A nanobody against an actinomycete acyl carrier protein

The starting design is a nanobody modelled with all three CDR loops against an acidic face of its target, an acyl carrier protein from Actinomycetes. All structures and changes in binding described here are computed, not measured.

Target: MKVDEELVRILVDDLDLDEAAVRPEHSLEDAGLDSLSIVELSVSLSSQLGVEISEEDLVSAATVGDIDRMVAERRGNGPTRP

Starting nanobody: QVQLQESGGGLVQAGGSLRLSCAASGGIFSIVRMAWFRQAPGKAREFAAGIRAGNGRTDYEDSVKGRFTISRDNAKNTMYLQMNSLKPEDTAVYYCAARLLGSVGNKKRPSAYAYWGKGTQVTVSS

In silico complex, binder last:
């Protein structure tokens, strides 16, 4: 499974994560996501992709693949957002 | 706004050492990364070393790896660059730069950094 290219760009370019560590099966820790990067990710998803995912929801993800799924689900559910 | 001030540049013989400092002030709580860039006369400004605010992770350009050490004192909001085994090729103006929360772009590109110091000259004589 491949992580979405826009999400990879945010994680690698904007958040300074290693491209090799950004894999769908990697835990947040293995990918290098710390508490600051979770804040950064929430901000970047909102500002760049228009996706609203709270920091609390992001930290609940087990893997990068779970985050990718969360992003895809919110983009697919765009019209239903209040 | 963030203000950055470099110090510690100077003239040193090849093989010598210098320690650069960059004091940050102002709206510093939005800084997620600080970096040193350098620019030799007639050349593009290039990434030398960076440090992430949260976990302190460091990155180095290959040409300085093993010789330069970046560090940060969070209590003083000051970043340091320890430069050892200096070479004439290290001669450049060294710039301190800060990247803010929500910034876009590759961490090694100058365009990814919102705030810059005025630079400090490092000259390494052979």
């Amino acid at each position: 499974m491949k992580v979405d290219e826009e999400l990879v760009r945010i994680l690698v370019d904007d958040l300074d994560l290693d491209e090799a560590a950004v894999r769908p099966e990697h835990s947040l820790e293995d990918a290098g996501l710390d508490s600051l990067s979770i804040v950064e990710l929430s901000v970047s998803l909102s500002s760049q992709l228009g996706v609203e995912i709270s920091e609390e929801d992001l930290v609940s993800a087990a893997t990068v693949g779970d985050i990718d799924r969360m992003v895809a689900e919110r983009r697919g559910n765009g019209p239903t957002r209040p | 706004q963030v203000q950055l001030q470099e110090s510690g540049g100077g003239l040193v013989q090849a093989g010598g050492s210098l320690r650069l400092s960059c004091a940050a002030s102002g709206g510093i709580f939005s800084i997620v990364r600080m970096a040193w860039f350098r620019q030799a006369p007639g050349k593009a400004r290039e990434f030398a070393a960076g440090i992430r605010a949260g976990n302190g992770r460091t990155d180095y350009e290959d040409s300085v790896k093993g010789r330069f050490t970046i560090s940060r004192d969070n209590a003083k909001n000051t970043m340091y660059l320890q430069m050892n085994s200096l070479k004439p090729e290290d001669t450049a103006v060294y710039y301190c730069a800060a990247r803010l929360l929500g910034s876009v772009g590759n961490k090694k590109r100058p365009s990814a950094y919102a705030y810059w110091g005025k630079g400090t000259q490092v000259t390494v004589s052979s």

Numbering is sequential along each chain, not by an antibody scheme. The nanobody's Arg33 forms a salt bridge with target Asp16, Arg52 with Asp34 and Glu40, and Arg99 with Asp14. Its Val32, Leu101 and Val104 rest on a target helix spanning Leu36 to Gln48. Every substitution below is in the nanobody, and each mutant is built on and compared with the running best.

1. Is N55V/L101Q predicted to outperform the running best at binding? No, it underperforms. Asn55 in CDR2 hydrogen-bonds to target Asp34, and Leu101 in CDR3 lies against Val39, Glu40 and Val43. Valine lacks asparagine's polar side chain, while glutamine brings polarity to a partly hydrophobic patch. Either could explain why no reliable pose emerges.

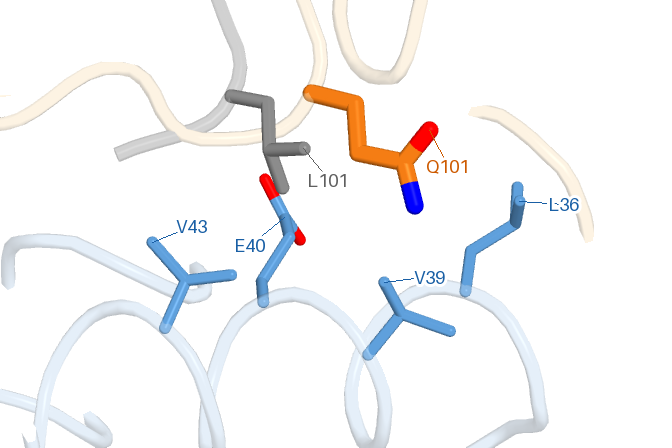
L101Q near target Leu36, Val39, Glu40 and Val43, with the old side chain gray, the new one orange and target residues blue. Throughout, dashed lines are the polar contacts of just the one model drawn; the discussion ignores those that don't recur across predictions.

2. What does G105Y/K107Y do to predicted affinity? It lowers it sharply. In CDR3, the Gly105 backbone hydrogen-bonds to target Asp14, and Lys107 leans on Asp16. The mutant's placement is uncertain; two rings may crowd the loop, and a positive charge is lost beside an acid.

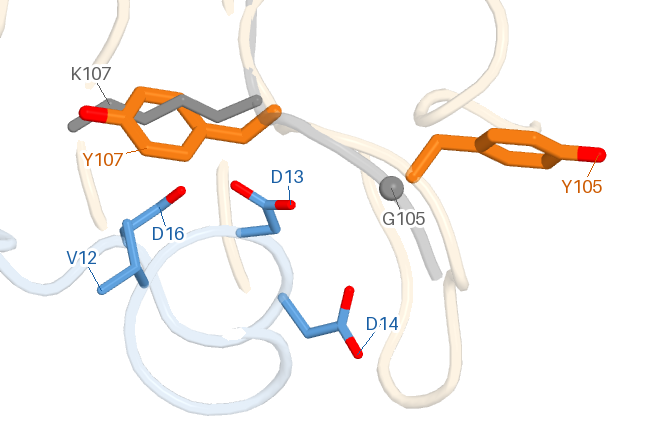
G105Y/K107Y laid onto the earlier pose, near target Val12, Asp13, Asp14 and Asp16.

3. Would R99K be a gain or a loss for predicted binding? A gain, and it joins the running best. Arg99 in CDR3 makes a salt bridge with target Asp14 and a hydrogen bond to its backbone, whereas lysine only grazes it. Binder Arg52 also loses a hydrogen bond to the Leu15 backbone, and Arg57 stops packing against Asp16. The charge is kept, but these contacts do not explain the improvement.

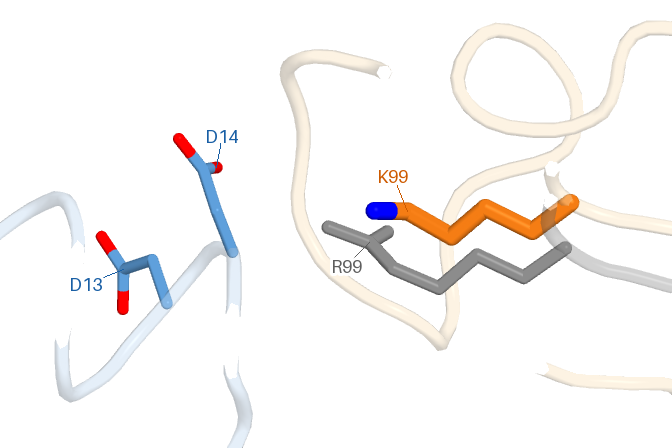
R99K near target Asp13 and Asp14.

4. Is R57G/L101R predicted to be beneficial, detrimental or neutral? Strongly detrimental. It removes the CDR2 arginine that hydrogen-bonds to the backbone of target Asp16 and puts a charge where Leu101 meets Val39 and Val43. No dependable complex results, and this pair alone cannot show which substitution is responsible.

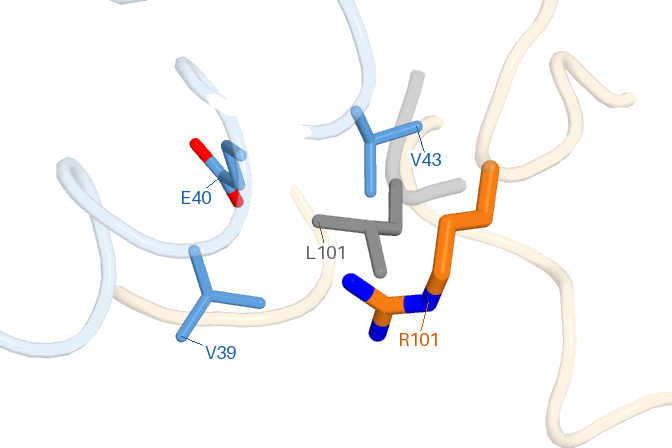
L101R near target Val39, Glu40 and Val43.

5. Does V32H lose predicted affinity? Yes, a great deal. Val32 in CDR1 fits against target Leu36 and Glu40. With histidine the binding mode becomes unclear, suggesting that a larger, polar ring fits poorly there.

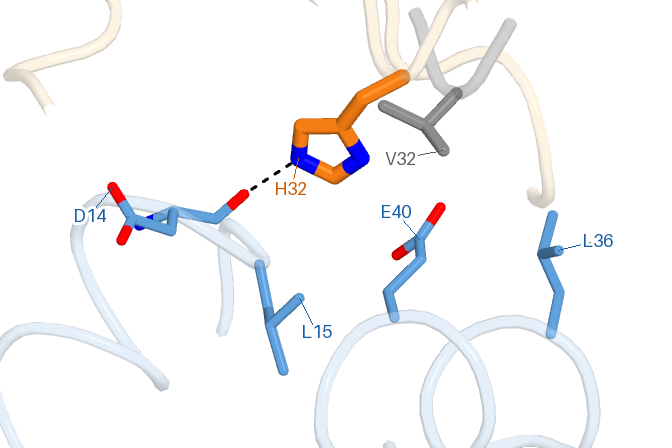
V32H near target Asp14, Leu15, Leu36 and Glu40.

6. Is S103T expected to outperform the running best? No, it underperforms. Serine and threonine at this CDR3 position both merely brush target Asp14, and binder Arg52 regains its hydrogen bond to the Leu15 backbone. The contacts leave the decline unexplained.

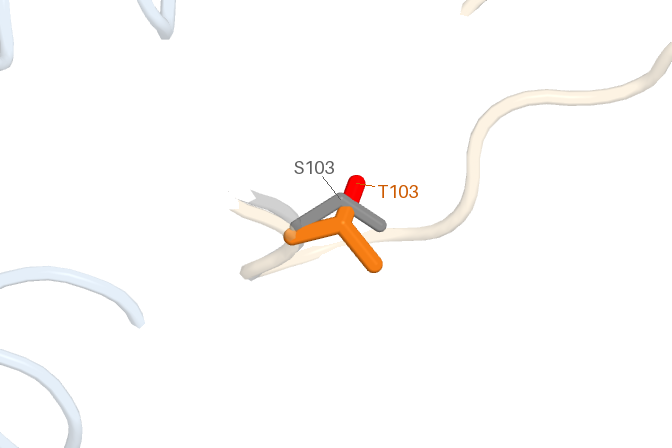
S103T, with no target residue close enough to be drawn.

7. What does G102I do to modelled affinity? It lowers it greatly. Gly102 in CDR3 lightly touches target Val43 and Ser44, and the mutant finds no convincing pose. There may be little room beside the helix, or the loop may need glycine's flexibility.

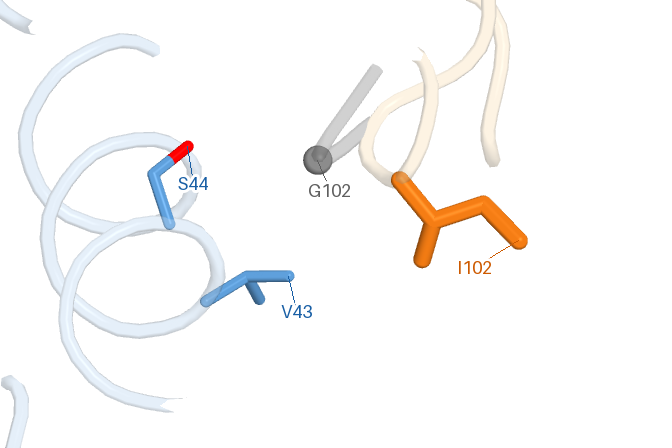
G102I laid onto the earlier pose, near target Val43 and Ser44.

8. Would N55L/G102L be a predicted gain or loss? A large loss. Binder Asn55 now only skims target Asp34, and Gly102 skims Val43 and Ser44. The mutant cannot be placed reliably. Bulk at 102 is again a suspect, though a leucine beside an aspartate may contribute.

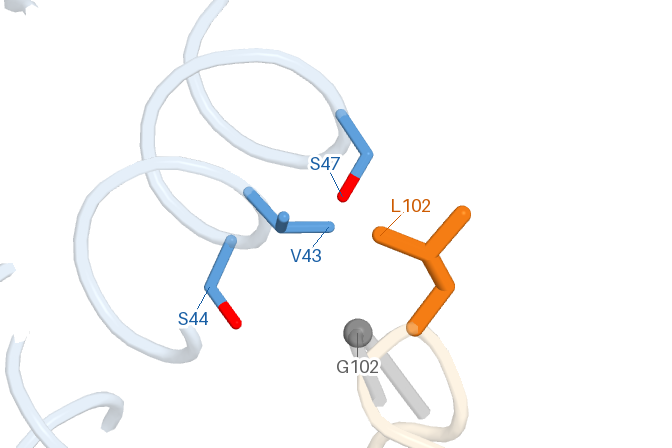
G102L laid onto the earlier pose, near target Val43, Ser44 and Ser47.

9. Which label fits the prediction for L101R: beneficial, detrimental or neutral? Detrimental, by a wide margin. Leucine's fit against target Val39, Glu40 and Val43 gives way to an uncertain pose. Despite the nearby acid, this spot seems to favor a hydrophobic side chain, and L101R could by itself account for mutant 4.

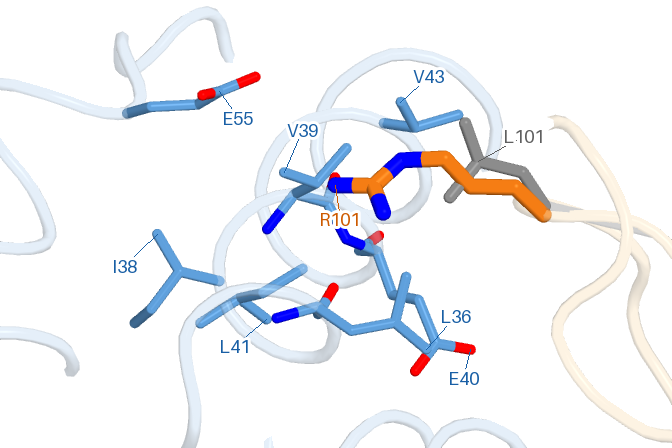
L101R laid onto the earlier pose, near target Leu36, Ile38, Val39, Glu40, Leu41, Val43 and Glu55.

10. Is G54F predicted to lose affinity? Yes, heavily. Gly54 in CDR2 makes only glancing contact with target Asp34 and Leu36. Phenylalanine leaves the pose in doubt, perhaps because the loop tolerates a large side chain poorly.

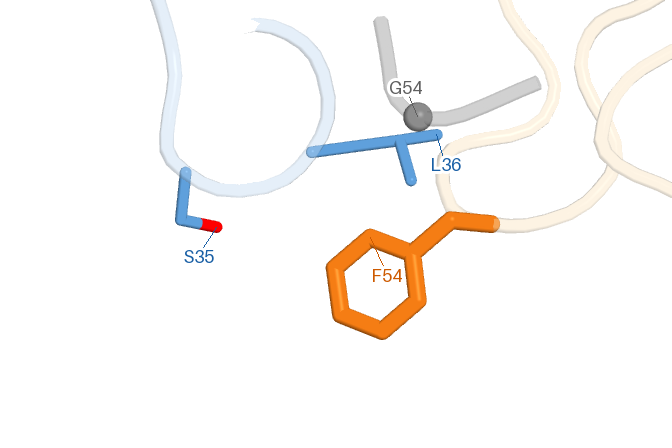
G54F near target Ser35 and Leu36.

11. Does S103H/G105S outperform the running best in predicted binding? No, it falls far short. Binder Ser103 sits at the edge of target Asp14, to which the Gly105 backbone hydrogen-bonds. No clear pose survives. Either enlargement might distort this stretch of CDR3.

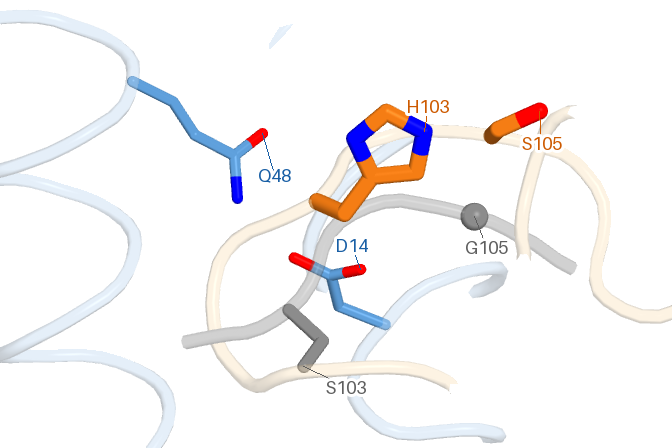
S103H/G105S near target Asp14 and Gln48.

12. What does R52M do to computed affinity? It lowers it steeply. Arg52 in CDR2 bridges target Asp34 and Glu40. Methionine is long but uncharged, so it can form neither salt bridge, which probably explains the lack of a credible pose.

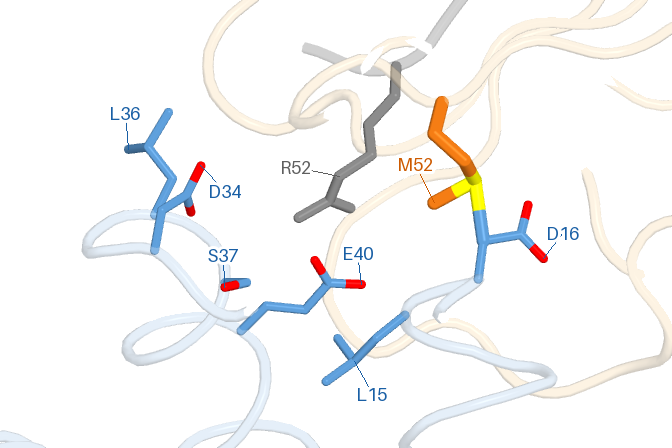
R52M near target Leu15, Asp16, Asp34, Leu36, Ser37 and Glu40.

13. Would R57G/N106K be a gain or a loss in predicted binding? A large gain, and both substitutions join R99K in the running best. Binder Gly57 gives up arginine's hydrogen bond to the backbone of target Asp16 and makes no lasting contact. In CDR3, Lys106 packs against Asp13, which asparagine hardly reached. Positive charge may be better placed there, but neither substitution is tested alone, so the credit belongs to the pair.

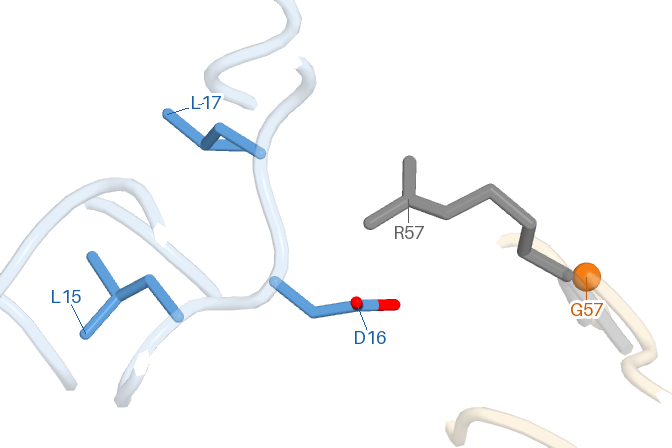
R57G near target Leu15, Asp16 and Leu17.

14. Is G54I/K107R expected to be beneficial, detrimental or neutral? Very detrimental. Binder Ile54 presses on target Leu36, which glycine only brushed, and Asn55 gains a hydrogen bond to Asp34. Arg107 keeps the packing and salt bridge that Lys107 now has with Asp16. The contacts do not account for the drop, though strain from replacing Gly54 would fit mutant 10 too.

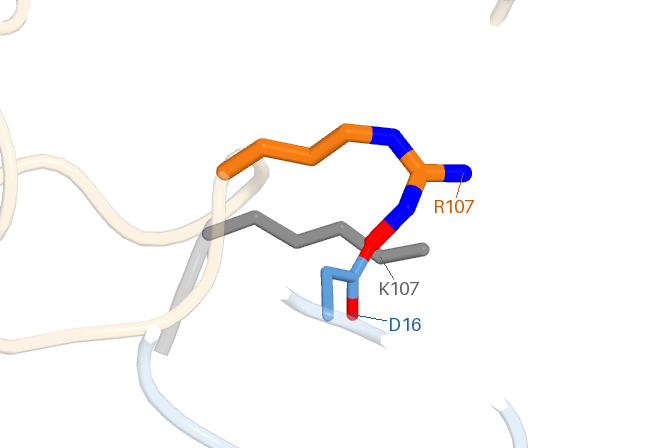
K107R near target Asp16.

15. Does L101Y/V104L lose predicted affinity? Yes, much is lost. Binder Leu101 covers target Val39, Glu40 and Val43, while Val104 rests on Gln48. Both replacements are larger and may push CDR3 off the helix, but no trustworthy pose is available to confirm it.

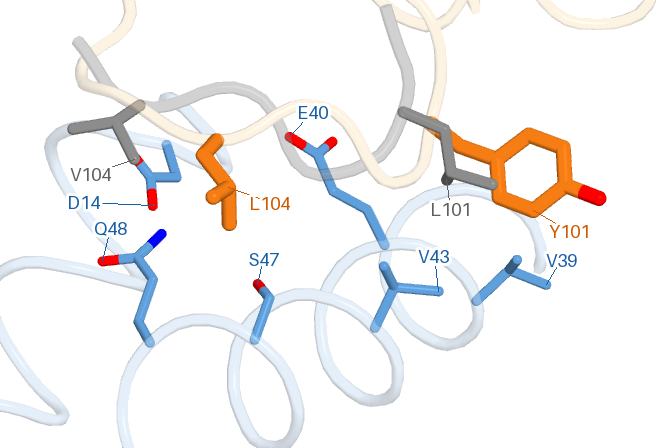
L101Y/V104L near target Asp14, Val39, Glu40, Val43, Ser47 and Gln48.

16. Is V104Q predicted to outperform the running best? No, they perform about alike, and valine stays. Glutamine keeps the packing against target Gln48, adds a hydrogen bond to it and also reaches Asp14. The cost of taking a polar group out of water may offset the new contacts.

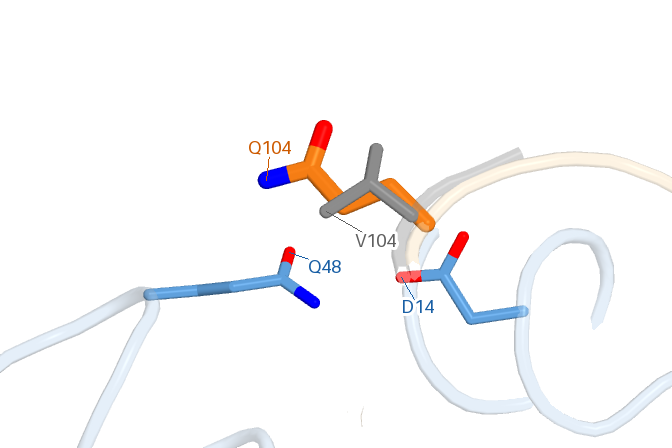
V104Q near target Asp14 and Gln48.

17. What does R52F do to predicted affinity? It lowers it substantially. Binder Arg52 now lies against target Leu36 as well as bridging Asp34 and Glu40. A ring could supply packing but no charge, and the pose is again unresolved, as with methionine.

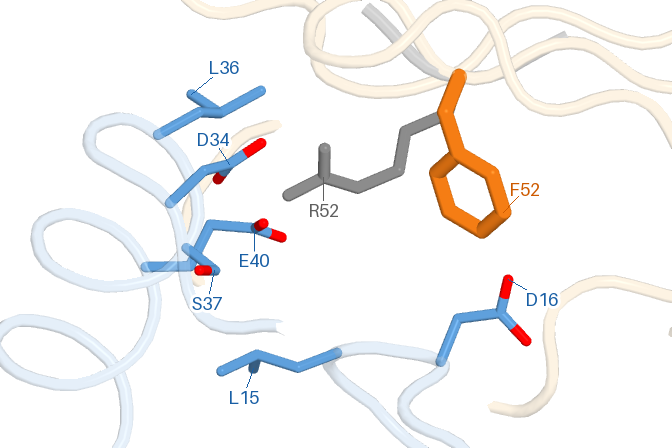
R52F laid onto the earlier pose, near target Leu15, Asp16, Asp34, Leu36, Ser37 and Glu40.

18. Would R52K/N55R be a modelled gain or loss? A loss. Binder Lys52 only grazes target Asp34, giving up both salt bridges and the Leu36 packing, while Arg55 engages Asp34 no better than asparagine. Arginine's reach and broad charged tip probably matter at 52, although the two substitutions are not separated.

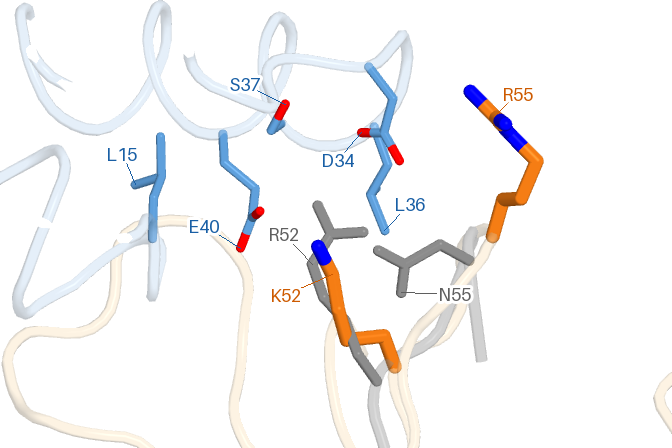
R52K/N55R near target Leu15, Asp34, Leu36, Ser37 and Glu40.

The best design overall is mutant 13, carrying R57G/R99K/N106K. It has a confidently modelled interface and is predicted to bind far better than the start.

Final nanobody: QVQLQESGGGLVQAGGSLRLSCAASGGIFSIVRMAWFRQAPGKAREFAAGIRAGNGGTDYEDSVKGRFTISRDNAKNTMYLQMNSLKPEDTAVYYCAAKLLGSVGKKKRPSAYAYWGKGTQVTVSS

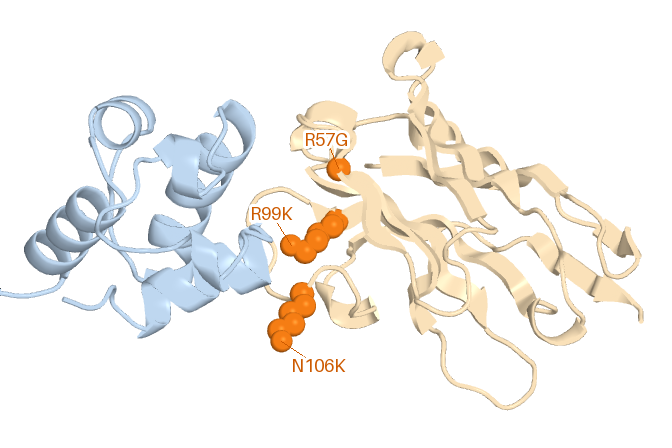
The final complex, with the target pale blue, the binder pale orange and side chains that differ from the start as orange spheres.

What does this target want from a binder? The predictions favor well-placed positive side chains facing its acids. In the final model, binder Arg52 bridges Asp34 and Glu40, Arg33 and Lys107 pair with Asp16, Lys106 lies against Asp13, and Lys99 hydrogen-bonds to the Asp14 backbone. Binder Asp59 sits near target Asp16, a possible repulsion that remains untested.

Along the helix, the predictions favor modest hydrophobic side chains: binder Val32 on Leu36 and Glu40, and Leu101 on Val39, Glu40 and Val43. Position 104, against Gln48, accepts valine or glutamine. They also favor keeping the binder's glycines at 54, 102 and 105, the last with its backbone bonded to Asp14, though the evidence at 105 comes only from double mutants. They disfavor replacing Arg52, putting a charge at 101 and adding bulk where the loops run close to the target. Extra contacts alone do not ensure better predicted binding.